# Mutating an antibody Fv against an anti-sigma factor antagonist

The target is an anti-sigma factor antagonist from a Bacillota bacterium: MDIAIRRKRNALIVSLDGELDLATAAEVKERVDAALAANAKVNHLIWDLEKVGFIDSSGLAVLLGRYKEIQARSGKVIALRALEPVRRVLTMAGMERIMQFADTEEQALAQIGGKR

The starting antibody Fv is: VH: QVQLLESGGKLVKPGGSLRLSCAASGFTFRRAAMIWIRQAPGKGLEWISYISGRRRKTIYADSLMGRFTISRDNAKNSLYLQMNSLRTEDTAVYYCARVYFGSSGELSDDDDGDHWGQGTLVTVSS VL: DIVMTQSPLSLPVTPGEPASISCRSSQSVQDDDGINFLEWYLQKPGQSPQLLIYLAAIRVSGVPDRFSGSGSGTDFTLKISRVEAEDAGVYYCMQKIKSQMTFGGGTKVEIK

Heavy and light chain residues carry the prefixes H: and L:, and target residues carry none. Numbering is sequential along each chain.

The site mixes helices and loops. Initially, the heavy chain meets loop residues including E19, D21, L22, F54 and D56. The light chain covers helical S57, A61 and L64, and its CDR-L1 aspartates pair with K29 and R66. All structures, gains, losses and neutral results here are computed, not measured. Each trial modifies the reference, the best design so far.

1. H:A32->S + H:L107->R ranks better and becomes the reference. In CDR-H1, alanine only grazes F54, whereas serine packs against it. Position H:107 in CDR-H3 has no lasting target contact with either side chain. The added packing may explain the gain, but neither mutation is tested alone.

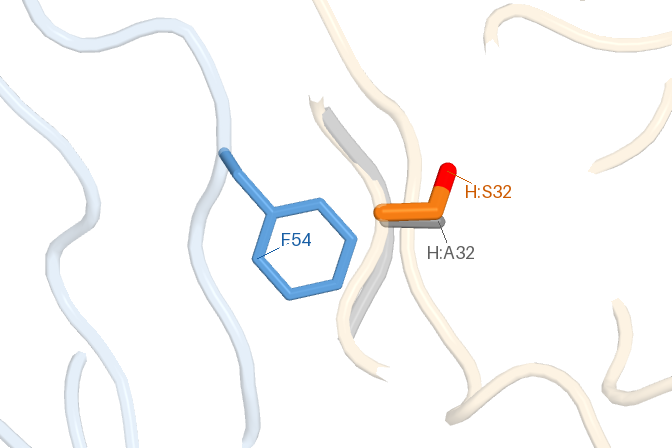
H:A32->S is shown beside F54, with the old side chain gray, the new one orange and target residues blue. Each close-up shows one of several predicted models, with close polar atoms joined by dashes; the description keeps to bonds found in a majority of the models.

2. L:S99->V is predicted to impair binding and is discarded. The CDR-L3 serine rests against L22, but valine loses that contact despite being more hydrophobic. A small polar side chain may fit better here.

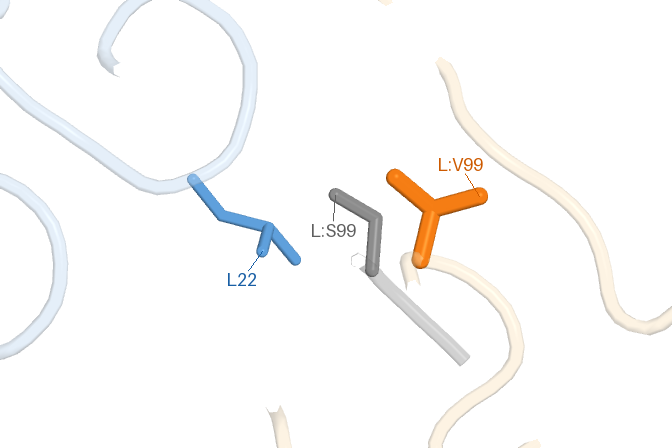
L:S99->V is shown with L22.

3. L:F37->L is computed to be favorable and is kept. Phenylalanine in CDR-L1 packs against A61, while the smaller leucine merely brushes S57 and A61. Elsewhere, L:K96 gains packing with L22, and L:S99 hydrogen-bonds to the L22 backbone. Removing the ring may let CDR-L3 settle closer.

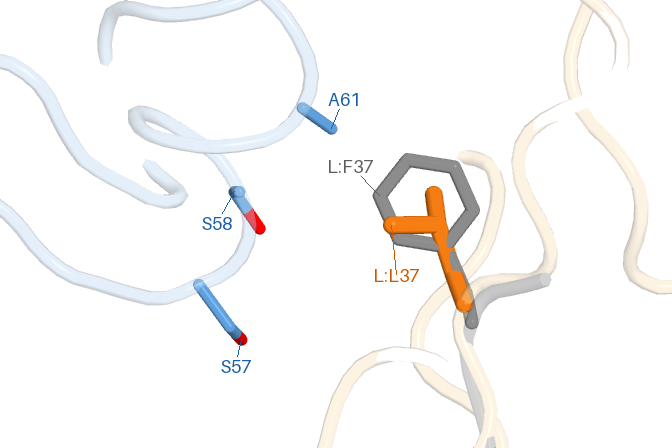
L:F37->L is shown with S57, S58 and A61.

4. H:S52->F + L:D32->E ranks far lower, so the reference stands. In CDR-H2, phenylalanine contacts D21 and A23 instead of E19. H:Y50 loses its hold on D21, and H:R54 trades its backbone hydrogen bond to E19 for a salt bridge. Because the CDR-L1 glutamate preserves the K29 salt bridge, crowding by the ring seems the likelier cause.

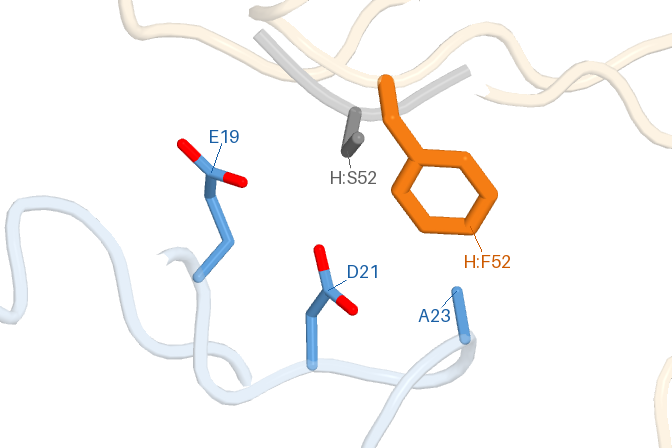
H:S52->F is shown with E19, D21 and A23.

5. H:D110->W + L:I58->V leaves the ranking essentially unchanged and is not adopted. Neither side chain at H:110 in CDR-H3 engages the target steadily, and shortening L:I58 in CDR-L2 removes only a glancing contact with A93. Both positions appear peripheral, although some light chain contacts shift around L22 and D56.

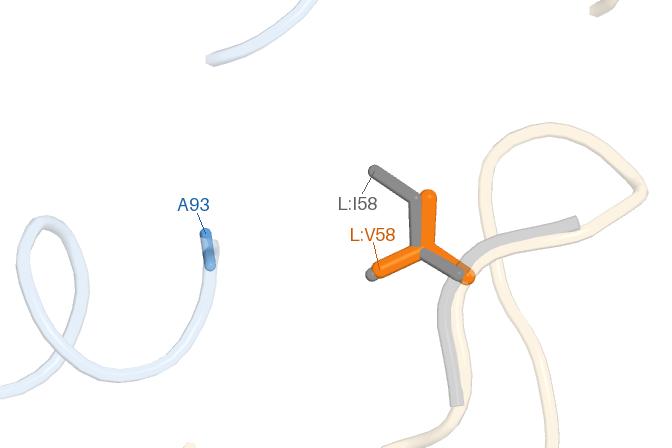
L:I58->V is shown with A93.

6. H:F101->L + H:S103->D is predicted to improve binding, and both CDR-H3 mutations are carried forward. Leucine keeps the V89 contact and exchanges F54 for D56 and S57. Where serine had no steady partner, aspartate packs against R88 and M92 and forms a salt bridge with R88. H:Y100 also reaches V89. Charge pairing plausibly helps, though its share is not isolated.

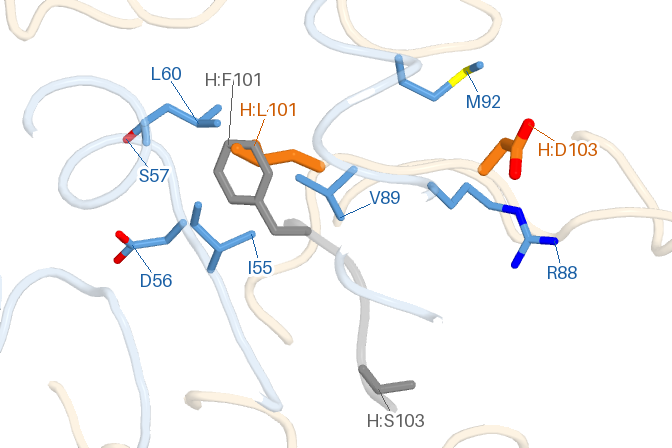
H:F101->L + H:S103->D is shown with D56, S57, R88, V89 and M92.

7. H:G53->P + H:V99->A is computed to be strongly unfavorable and is dropped. Proline adds packing against E19 and F54, but its CDR-H2 neighbors lose polar links to D56, E19 and D2. In CDR-H3, alanine scarcely reaches F54, which valine packed against. Backbone restriction by proline and lost hydrophobic contact could both contribute.

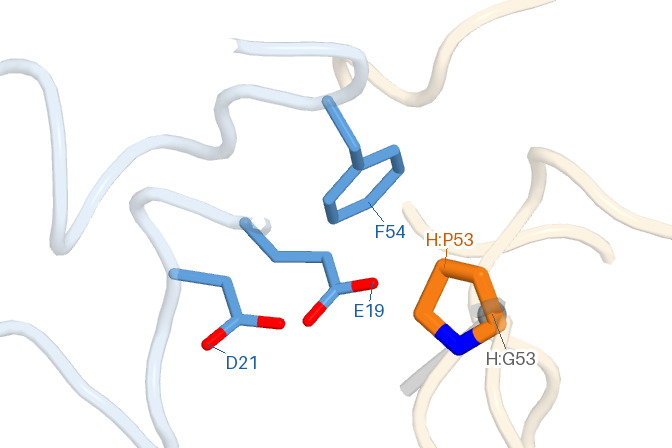
H:G53->P is shown with E19, D21 and F54.

8. H:R54->W + L:I58->A ranks worse and is not kept. Tryptophan retains the backbone hydrogen bond to E19 and lies against E19 and G53, but cannot replace arginine's salt bridge with D17. Alanine gives up the faint A93 contact. Losing a positive charge beside an acidic patch is a reasonable, unproven explanation.

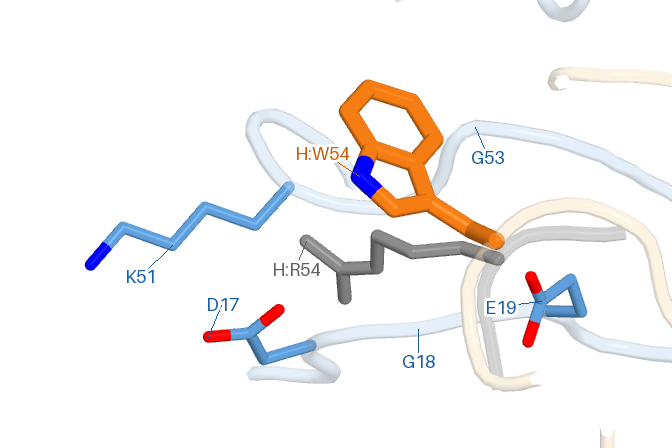
H:R54->W is shown with D17, E19 and G53.

9. With H:I59->L + L:L55->Y, the design ranks far worse, and the reference stays. Position H:59 in CDR-H2 still contacts L22 and A23. In CDR-L2, tyrosine extends leucine's S57 contact to L60, A61 and L64, and hydrogen-bonds to the helix backbone. However, H:D103 loses R88 and H:Y100 loses V89, suggesting that local gains come at the expense of CDR-H3.

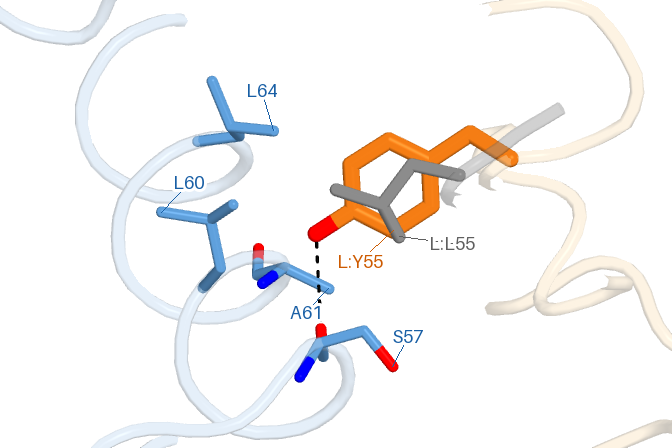
L:L55->Y is shown with S57, L60, A61 and L64.

10. L:D31->S + L:I35->L is predicted to impair binding severely and is rejected. In CDR-L1, serine loses aspartate's marginal contact with A61, while leucine keeps A61 and L64 but loses K68. The H:D103 and H:Y100 contacts with R88 and V89 disappear again. These modest substitutions may shift how the whole Fv sits.

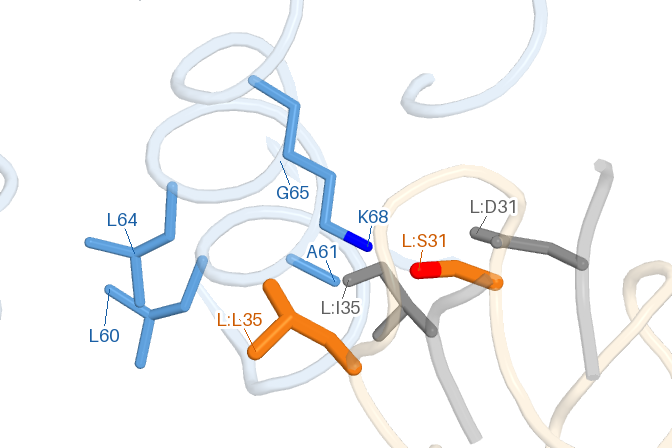
L:D31->S + L:I35->L is shown with A61, L64 and K68.

11. H:R31->L + H:Y50->I ranks lower and is set aside. Leucine in CDR-H1 packs against G53, which arginine only skimmed. Isoleucine in CDR-H2 keeps the L22 contact but lacks tyrosine's hydroxyl, and the hydrogen bonds to D21 and D56 vanish. Their loss probably matters, though contacts around E19 also rearrange.

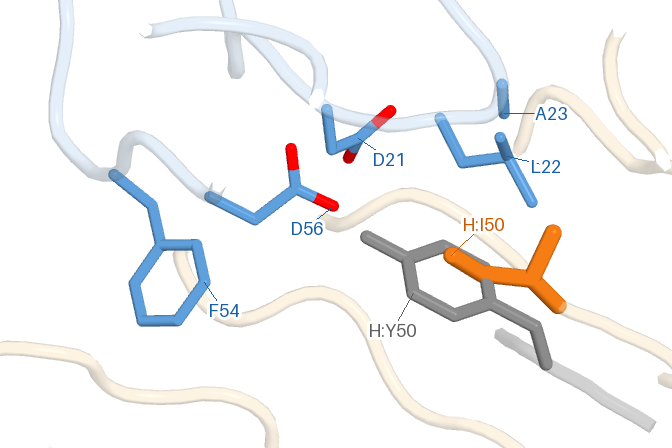
H:Y50->I is shown with D21, L22 and D56.

12. H:D103->S + L:S99->G is computed to be unfavorable, leaving the reference in place. Restoring serine at H:103 removes the R88 salt bridge and M92 packing. Glycine, lacking a hydroxyl, loses the hydrogen bond to the L22 backbone and hardly contacts that residue. Either loss could account for the decline.

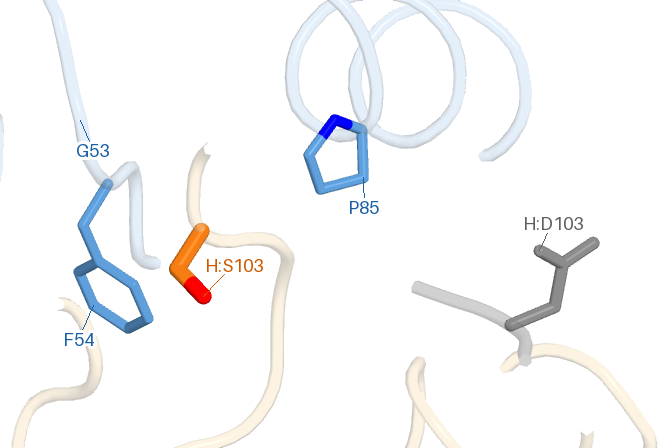
H:D103->S is shown with G53, F54 and P85, with the old binder overlaid on the new pose.

13. H:I59->F + H:Y100->R ranks much lower and is discarded. Phenylalanine touches L22 and A23 as isoleucine did, but H:Y50 loses its D21 packing and D56 hydrogen bond. Arginine contacts F54 in place of tyrosine's V89. The larger ring may disturb CDR-H2, and arginine may suit hydrophobic V89 poorly.

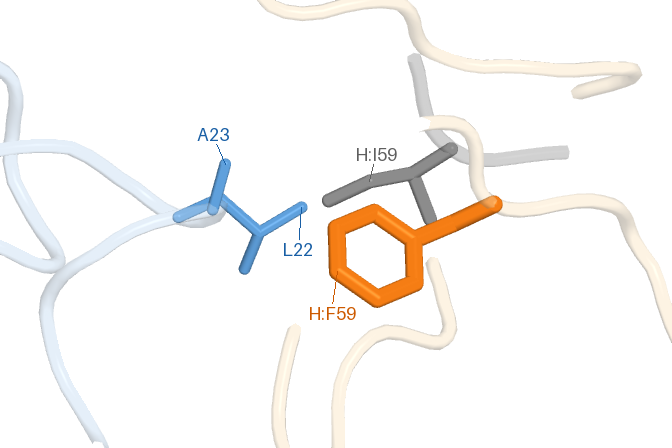
H:I59->F is shown with L22 and A23.

14. For L:L55->I + L:S99->L, the computed effect is highly unfavorable, and neither mutation is retained. The L:55 contact moves from S57 to L60. Leucine at L:99 still packs against L22 but loses the hydrogen bond to its backbone, and several CDR-H2 contacts rearrange. As with valine and glycine, the missing hydroxyl may contribute.

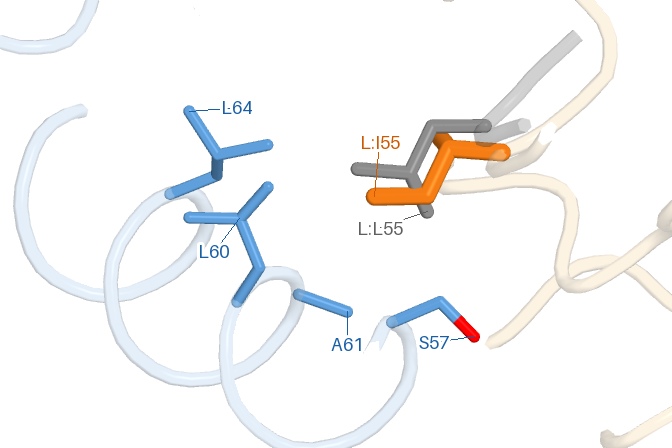
L:L55->I is shown with S57, L60, A61 and L64.

The best design is the reference from trial 6, carrying H:A32->S + H:F101->L + H:S103->D + H:L107->R + L:F37->L. It ranks far higher than the start, and its interface is predicted with confidence.

Its sequence is: VH: QVQLLESGGKLVKPGGSLRLSCAASGFTFRRSAMIWIRQAPGKGLEWISYISGRRRKTIYADSLMGRFTISRDNAKNSLYLQMNSLRTEDTAVYYCARVYLGDSGERSDDDDGDHWGQGTLVTVSS VL: DIVMTQSPLSLPVTPGEPASISCRSSQSVQDDDGINLLEWYLQKPGQSPQLLIYLAAIRVSGVPDRFSGSGSGTDFTLKISRVEAEDAGVYYCMQKIKSQMTFGGGTKVEIK

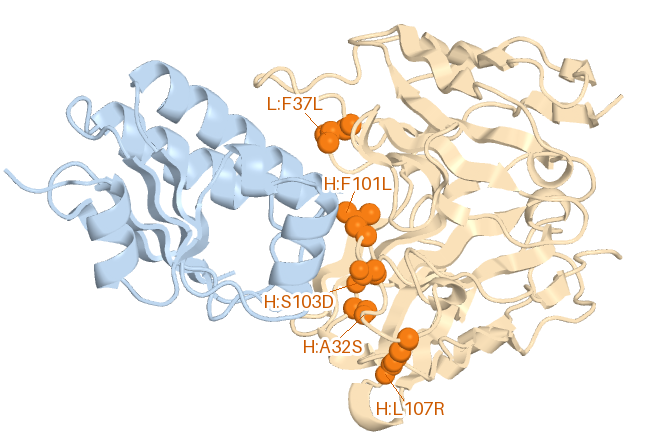
The final complex shows the target in pale blue and the binder in pale orange, with mutated side chains as orange spheres.

For this target, the predictions favor complementary charges: arginines at H:54 and H:55 facing D17 and D2, aspartate at H:103 facing R88, and acidic residues at L:32 and L:33 facing the K29 and R66 patch. They also favor hydroxyl groups, with H:Y50 bonding to D21 and D56 and L:S99 to the L22 backbone. Packing comes from H:I59 on L22 and A23, H:V99 on F54, H:Y100 and H:L101 on V89, and L:I35 and L:L55 along the helix from S57 to K68. At L:37, leucine is preferred to phenylalanine.

The predictions argue against aromatic rings at H:52, H:59 and L:55, proline at H:53, and replacing L:S99, although most of this evidence comes from paired mutations. Added packing tends to fare poorly when existing salt bridges and hydrogen bonds are lost with it.